# Reviewing minibinder mutations against a bacterial universal stress protein

This site on a bacterial universal stress protein asks a binder to satisfy several kinds of chemistry at once. A strand edge offers backbone hydrogen bonds, aliphatic and aromatic side chains flank it, and charges of both signs line the rim. The binder has to cover the greasy surface without stranding polar groups away from water.

Target sequence: MFKIKNILLPTDLSPTSLSAADYAIELANQYKAKIHLLHVLEKTPPILAIRSLDLSQEKILKSFEEEGKKSLENAIKKIKKGKSEDIEIEPVLKKGNDYDEIVKYSKDHKIDLIVIATHGRTGLLHTLLGSVAEKVIRYAKCPVLVITPHKPRK

Starting binder, 86 residues: SEEEAREARRAARLLMRVPNIWERFMNRVRRHPELRRALGYEGLGRLLARELRRAGFREVAVVDLRGKIKVAVRLPNLTVKLPLDQ

Computed backbone of the complex, before any changes:
Amino acid sequence: MFKIKNILLPTDLSPTSLSAADYAIELANQYKAKIHLLHVLEKTPPILAIRSLDLSQEKILKSFEEEGKKSLENAIKKIKKGKSEDIEIEPVLKKGNDYDEIVKYSKDHKIDLIVIATHGRTGLLHTLLGSVAEKVIRYAKCPVLVITPHKPRK
Amino acid sequence: SEEEAREARRAARLLMRVPNIWERFMNRVRRHPELRRALGYEGLGRLLARELRRAGFREVAVVDLRGKIKVAVRLPNLTVKLPLDQ
Repeated sequence: MFKIKNILLPTDLSPTSLSAADYAIELANQYKAKIHLLHVLEKTPPILAIRSLDLSQEKILKSFEEEGKKSLENAIKKIKKGKSEDIEIEPVLKKGNDYDEIVKYSKDHKIDLIVIATHGRTGLLHTLLGSVAEKVIRYAKCPVLVITPHKPRK
Repeated sequence: SEEEAREARRAARLLMRVPNIWERFMNRVRRHPELRRALGYEGLGRLLARELRRAGFREVAVVDLRGKIKVAVRLPNLTVKLPLDQ
């Protein structure tokens, strides 16, 4: 029987990416699985122009790492609010290319299922070309559960 | 959200069967590597899709994702993408 022990939930910390969290929580609760909440920071921050403010690259990268860690902690609090508190969620921060780090993590940590939200409609034959989800689906060696988020009510 | 939590509970009850079928199929393929050589990943995908349809999943397709063959299963409010390569 297939046993789900480790669930990977990649996030860019947007509401869209976190909309899949309820699915991961329910699966983790039902199967007593651990959730790995993974955020990937790019090695080269997109705000390279801020370096003209006389800040070292090392200080800028450390600041982004600190913000990333805090954002993950806040995301875990929001994900768990009003839900089972015995679910283990591990925050994971990586640096690098997003889909590469997601796929690498899934192999290195024996992830049984990847749960990922997509911005657009996904059917049997359609996944948004060039998206992180498409690349993860292409290269993952475990099942990938693709969530199409509901439009939020106000 | 509350709606997403209800949908997740429904989906979790169905999800067990899909990965179980997939794992058993992939174990068989690993024990019989001649199947991949004879059928290719598209042929393996057709066999897995047939097993899923016999198990009662109505929306199942073999998909080519830019050279990577997957089997897709559509469930209420979600899709499962199943790899065929190791």

Every structure and outcome here is computed, not measured in an assay.

The binder's first helix lies across target Phe2, Tyr23 and Leu27, and its third strand pairs with target Val144 and Val146. Its other strands meet target Leu124, Leu125, Ile137 and Arg138. Each mutant is compared with its parent, the best design up to that point. Residues belong to the binder unless identified as the target's.

## R66T

Versus the parent, the R66T mutant is predicted to be by far the weaker binder. Arg66, in a loop, forms a salt bridge with target Glu134 and rests against target Leu129 and Arg138. Threonine has neither that reach nor that charge, but the mutant cannot be placed reliably on the target, so the cause is uncertain. The parent stays.

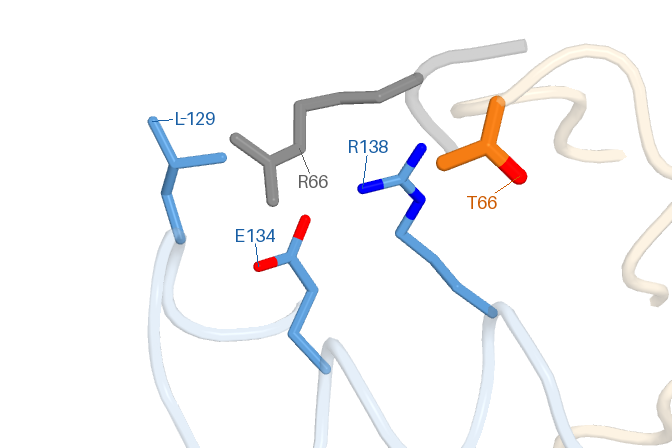
R66T overlaid on the parent's pose, with the old side chain gray, the new one orange, and target Leu129, Glu134 and Arg138 blue. Each close-up shows one of several predicted models, with close polar atoms joined by dashes; the text goes by what most predictions agree on, which may be fewer bonds.

## R9K/D85W

For R9K/D85W, the model expects binding to fall sharply. In the first helix, Lys9 meets target Glu26 much as arginine does. Near the C-terminus, Trp85 still touches target Lys141 but cannot form aspartate's salt bridge, and Lys81 loses its hydrogen bond to the backbone of target Gly123. The missing charge pair is a plausible cost, though neither mutation is tested alone. Both are dropped.

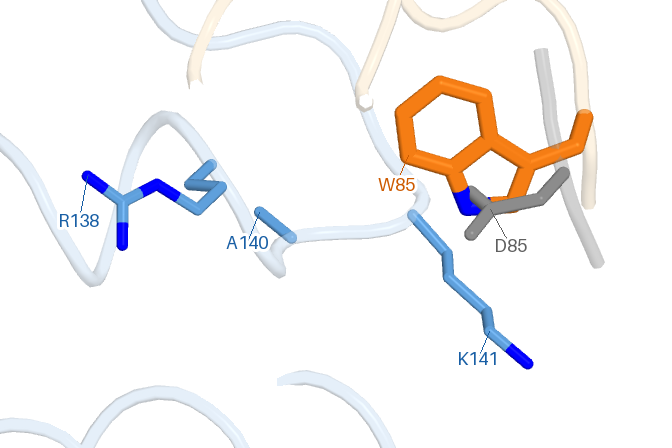
D85W beside target Arg138, Ala140 and Lys141.

## L78A

The L78A mutant outperforms the parent in predicted binding. Leu78, on the third strand, presses against target Tyr23, Leu145 and Ile147, whereas alanine only grazes the target strand. Neighboring Asn77 gains a backbone hydrogen bond with target Thr148, although Glu23 and Lys81 lose hydrogen bonds elsewhere. The smaller side chain probably lets the strands pair over a longer stretch. This mutant becomes the parent.

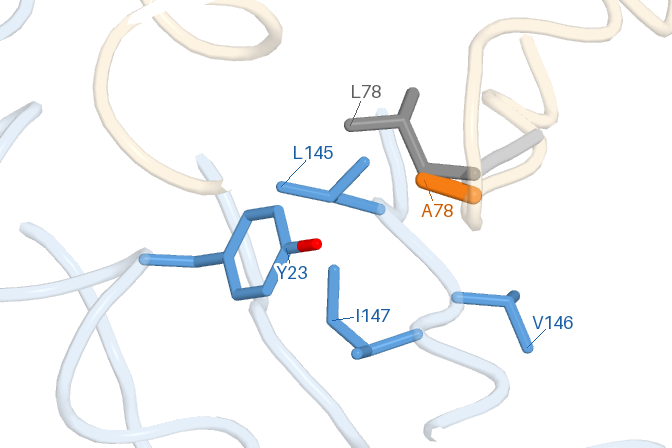
L78A with target Tyr23, Leu145, Val146 and Ile147.

## E7D/N77E/D85A

My reading of the prediction is that E7D/N77E/D85A greatly weakens binding. Position 7 is marginal to the interface with either acid. Glu77 loses asparagine's backbone pairing with target Thr148 and its hydrogen bond to target His150, while Ala85 gives up the salt bridge to target Lys141. Loosening both ends of the third strand may explain the loss, and the parent stands.

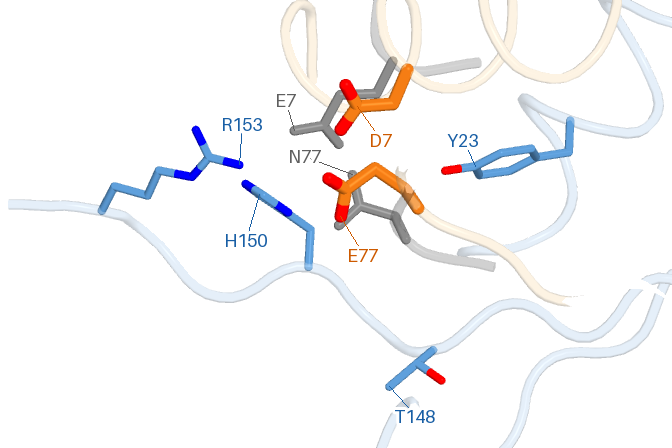
N77E and E7D near target Tyr23, Thr148, His150 and Arg153.

## V63M

Taken alone, V63M may well bind as tightly as the parent, according to the model. On the first strand, valine and methionine both lie against target Leu125, suggesting that this hydrophobic contact tolerates different shapes. Small contact gains at Leu65 and Lys81 bring no clear benefit, so Val63 stays.

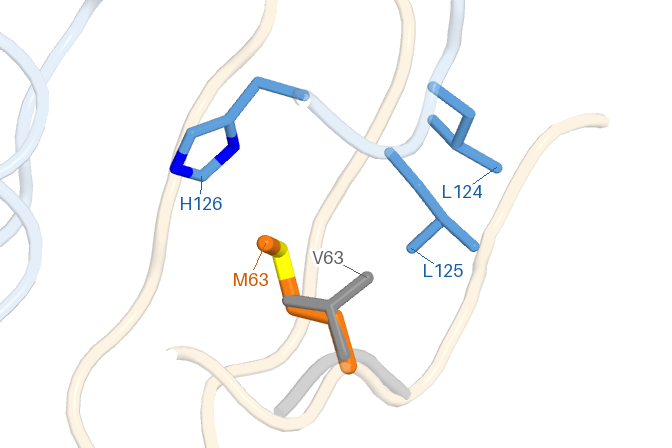
V63M beside target Leu124, Leu125 and His126.

## N77E/T79Y/K81Y

Relative to the parent, N77E/T79Y/K81Y strengthens the predicted association. On the third strand, Tyr79 keeps threonine's backbone pairing, adds packing against target Thr122, Gly123, Leu124 and Thr148, and hydrogen-bonds to the backbone of target Thr122. Tyr81 stays on target Ile137 and trades lysine's hydrogen bond to target Gly123 for contact with target Val146. Glu77 here preserves the pairing with target Thr148.

The rings plausibly cover nonpolar surface that threonine and lysine leave open, but the individual contributions cannot be separated. All three mutations carry forward.

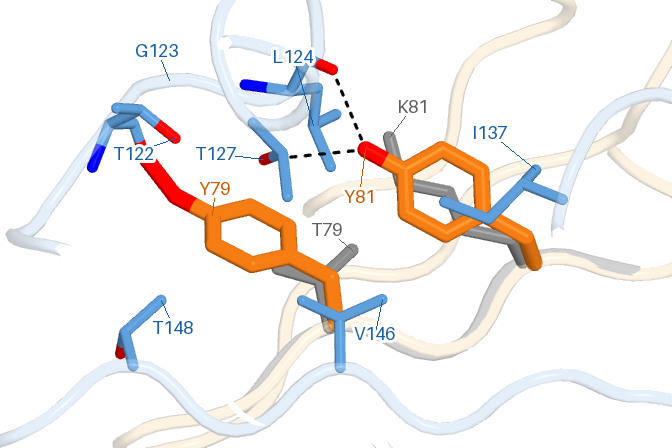
K81Y and T79Y among target Thr122, Gly123, Leu124, Ile137, Val146 and Thr148.

## E23V/E77Y

Versus the parent, E23V/E77Y is modelled as about an equally good binder. Val23, in the first helix, still touches target Phe2 but loses glutamate's hydrogen bond to its backbone. Tyr77 keeps the backbone bonds to target Thr148 and the contact with target His150, so neither interaction appears to need glutamate. The parent is retained.

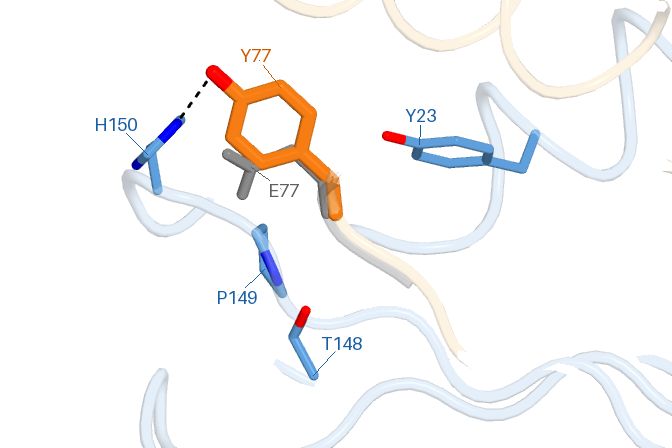
E77Y near target Tyr23, Thr148, Pro149 and His150.

## A8Y/M16I/P83I

For A8Y/M16I/P83I, the model expects binding to fall. Tyr8 adds a hydrogen bond to target Asp22, and Ile16 exchanges target Gln30 for target Phe2 and Ile4. However, Ile83 lacks proline's contact with target Pro143, and Leu15 comes off target Leu27. The new helix contacts may come at the expense of existing hydrophobic packing. None of the mutations is kept.

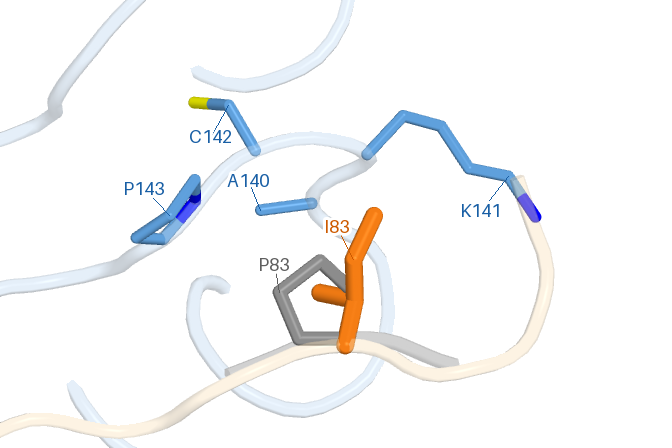
P83I beside target Ala140, Lys141, Cys142 and Pro143.

## L65K/Y81K/P83L

In predicted binding, L65K/Y81K/P83L underperforms the parent by a wide margin. The parent's strand residues Leu65 and Tyr81 both cover target Ile137, while Pro83 fits against the target loop from Lys141 to Pro143. Lysines around a hydrophobic patch could be costly, although earlier parents accommodate Lys81. No dependable complex emerges to test that idea, and the set is discarded.

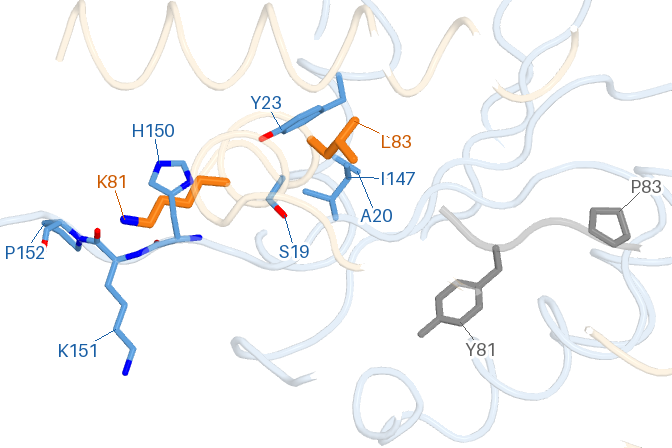
Y81K and P83L overlaid on the parent's pose, with target Ser19, Ala20, Tyr23, Ile147 and His150 among the residues drawn.

## M16Q

My guess from the model is that M16Q leaves binding essentially unchanged. Met16, in the first helix, leans on target Gln30 and Tyr31. With glutamine, that packing gives way to a backbone hydrogen bond with target Tyr31, suggesting that this spot tolerates a polar residue of similar length. Met16 remains.

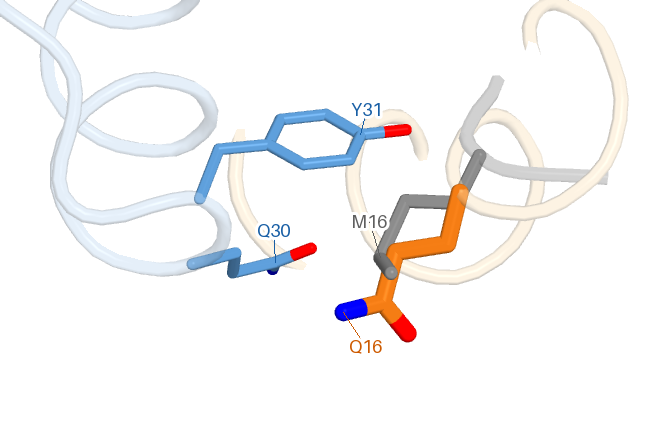
M16Q with target Gln30 and Tyr31.

## A11V/E23Q/L82K

Taken as a set, A11V/E23Q/L82K is predicted to bind much less tightly than the parent. In the parent, Ala11 sits against target Tyr23, Glu23 against target Phe2, and Leu82 against target Pro143. Valine might crowd the helix face, and lysine might bury a charge on the third strand, but the mutant's placement is too uncertain to tell. The parent stays.

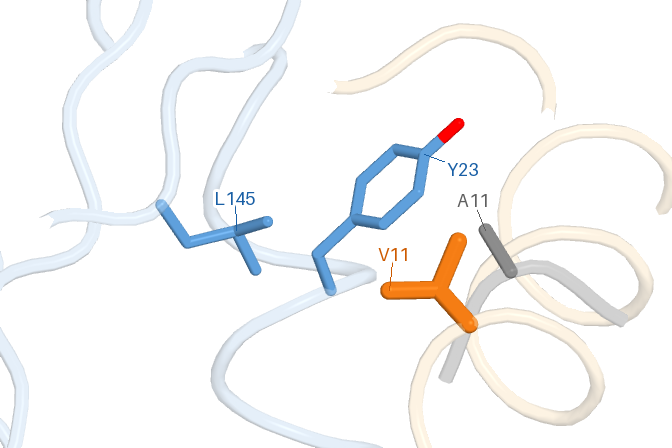
A11V near target Tyr23 and Leu145.

## A12W/Q86Y

Relative to the parent, A12W/Q86Y does not appreciably alter the computed association. Trp12 extends alanine's contact with target Leu27 to target Tyr23 and Glu26, but Ala8, Arg9 and Ala11 lose their packing on those residues. The indole seems to replace its helix neighbors' contribution without adding to it. Terminal Tyr86 finds no lasting partner, where glutamine brushes target Lys141. Neither mutation is adopted.

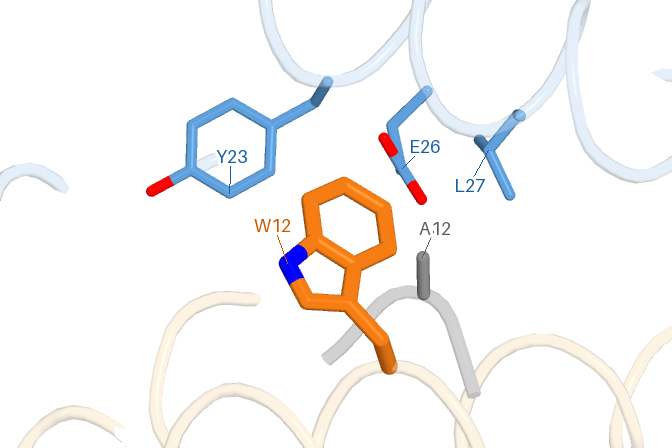
A12W against target Tyr23, Glu26 and Leu27.

## A8F/K68D/A78L

Versus the parent, A8F/K68D/A78L is expected to be much the weaker binder. Phe8 spreads from target Tyr23 onto target Asp22 and Glu26, while Ala12 loses target Leu27. On the second strand, Asp68 gains a salt bridge with target Arg138 but leaves target Tyr139. Leu78 again reaches target Tyr23 and Leu145. Reversing the favorable L78A is a reasonable suspect, though the other mutations may contribute. All are dropped.

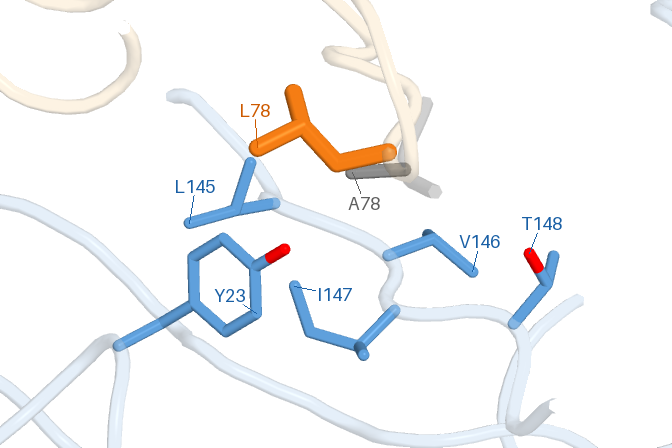
A78L with target Tyr23 and Leu145 through Thr148.

## E77D/A78I/P83R

For E77D/A78I/P83R, the model expects binding to fall steeply. Asp77 hydrogen-bonds to target His150 but no longer pairs with target Thr148, and Ile78 adds bulk against target Tyr23 and Leu145. Arg83 trades proline's packing on target Cys142 and Pro143 for a bond to the backbone of target Ala140, and Asp85 loses its salt bridge. Both ends of the third strand appear disturbed, and the parent is kept.

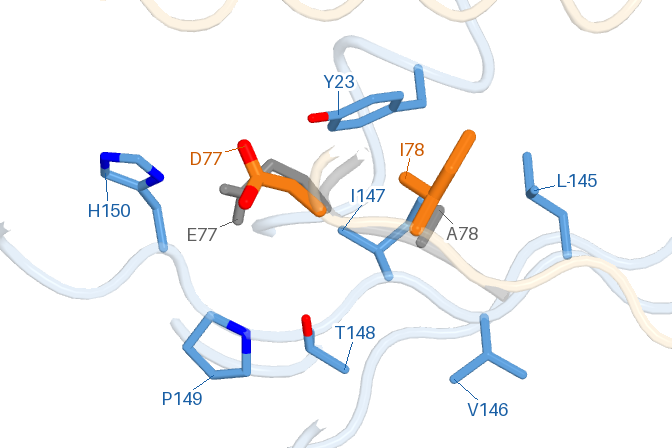
E77D and A78I near target Tyr23, Leu145, Ile147, Thr148 and His150.

## L52Y/Y81F/D85E

The L52Y/Y81F/D85E mutant's predicted binding parallels the parent's. Position 52, in the third helix, has no consistent target contact with either residue. Phe81 keeps tyrosine's contacts and adds target Leu129, suggesting that the hydroxyl is dispensable. Glu85 loses the salt bridge to target Lys141, so that pair is not essential in every background. Nothing carries forward.

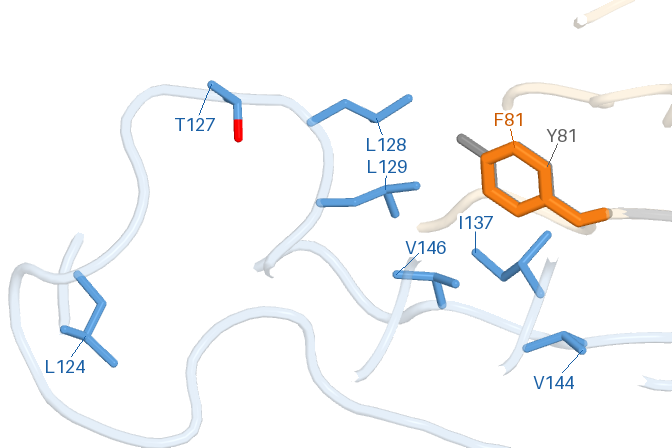
Y81F among target Leu128, Leu129, Ile137, Val144 and Val146.

## R66P/A72S/A78R

Going by the prediction, my guess is that R66P/A72S/A78R severely weakens binding. Pro66 exchanges packing on target Arg138 for a backbone hydrogen bond, and Ser72, on the second strand, loses a faint contact with target Leu124. Arg78 hydrogen-bonds to target Tyr23 but sets a large, charged side chain against target Leu145 and Ile147. That mismatch could be costly, as could stiffening the loop with proline. The parent stands.

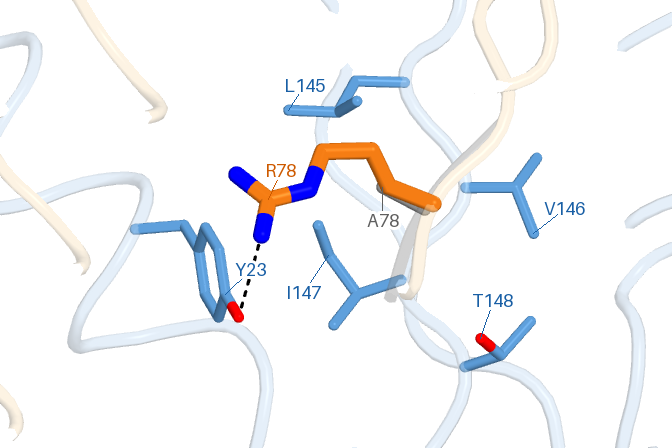
A78R with target Tyr23 and Leu145 through Thr148.

## P19L/E77G

Taken as a pair, P19L/E77G may well bind more tightly than the parent, the model predicts. Pro19 touches only target Phe2, while leucine also reaches target Ile4 and Pro143 and restores a backbone NH to the first helix. Gly77 gives up packing on target His150 but keeps the backbone bonds to target Thr148. Glu7 gains hydrogen bonds to target Tyr23 and His150, and the Pro76 backbone bonds to target Tyr23.

Better hydrophobic filling and a less crowded loop could each contribute. Both mutations enter the new parent.

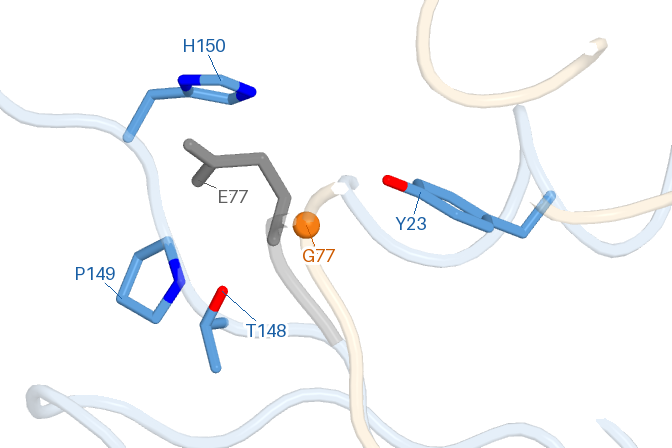
E77G near target Tyr23, Thr148, Pro149 and His150.

## E23L/V63I

Relative to the parent, E23L/V63I leaves the modelled association about the same. Leu23 stays on target Phe2, swapping the hydrogen bond to its backbone for contact with target Met1. Ile63 meets target Leu125 just as valine does. These look like even exchanges, and neither is adopted.

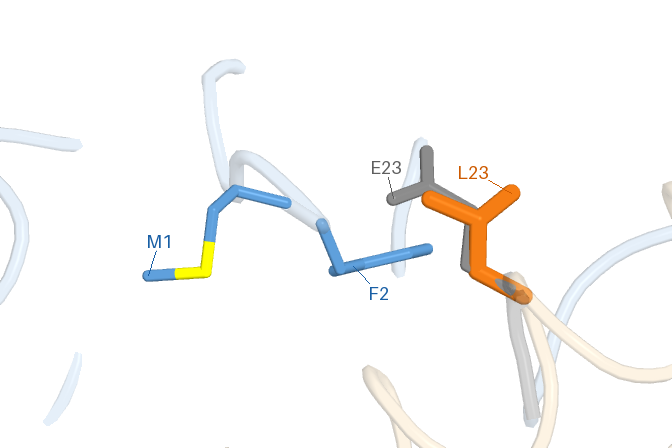
E23L beside target Met1 and Phe2.

## R66I

Versus the parent, R66I is predicted to be a roughly equal binder. Isoleucine keeps the loop's contact with target Arg138 and removes a close approach of positive charges, while Tyr81 loses target Leu128. Arg66 in this parent lacks the starting salt bridge to target Glu134, which may be why replacing it costs less here than in R66T. Isoleucine's greater hydrophobicity could also matter. Arg66 stays.

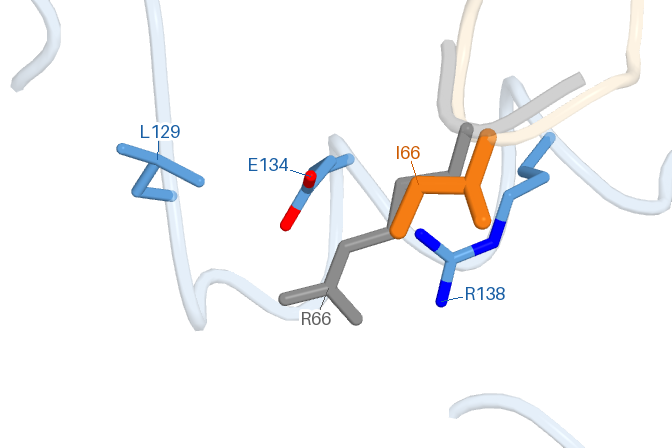
R66I with target Leu129, Glu134 and Arg138.

## The best design and what this target wants

The best design is P19L/N77G/L78A/T79Y/K81Y. It is predicted to bind far better than the start, and its interface is modelled with confidence.

Final sequence: SEEEAREARRAARLLMRVLNIWERFMNRVRRHPELRRALGYEGLGRLLARELRRAGFREVAVVDLRGKIKVAVRLPGAYVYLPLDQ

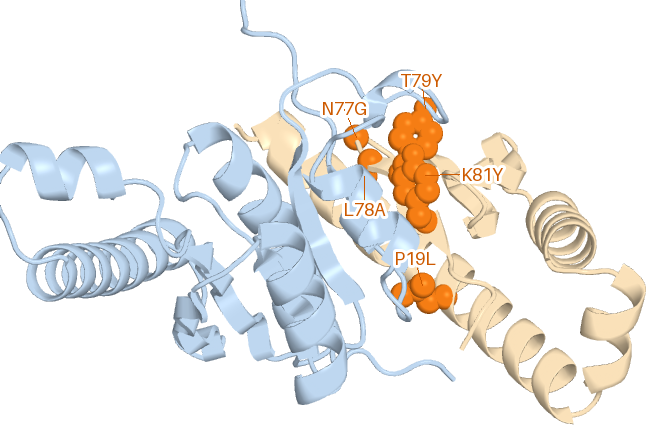
The final complex, with the target pale blue, the binder pale orange, and side chains that differ from the start as orange spheres.

The predictions favor backbone pairing from binder positions 77, 79 and 81 to target Thr148, Val146 and Val144. Within that stretch, alanine at 78 has the cleanest support, since it improves on leucine as a single mutation. Every combination that puts leucine, isoleucine or arginine there fares much worse, despite touching more of the target at that position. Aromatic rings appear to suit 79 and 81, over target Leu124 and Ile137, though that evidence comes from combined mutations. Position 77 accepts varied side chains provided its backbone stays paired.

On the first helix, the favored design has alanines at 8, 11 and 12, facing target Tyr23 and Leu27. Larger hydrophobic residues follow, with Leu15 on target Leu27 and Leu145, and Leu19 and Trp22 around target Phe2 and Pro143. Mutants with extra bulk at those alanines bring no predicted gain. Positions 16 and 23 are more permissive, and 63 on the first strand accepts several hydrophobic shapes.

Around the rim, the predictions favor retaining Leu65, Leu82 and Pro83 and, less firmly, Asp85 opposite target Lys141. They argue against threonine at 66, at least in the starting background. On the weaker evidence of combined mutations, they also argue against replacing Pro83 or placing charge at the nonpolar contacts made by positions 65, 78 and 82.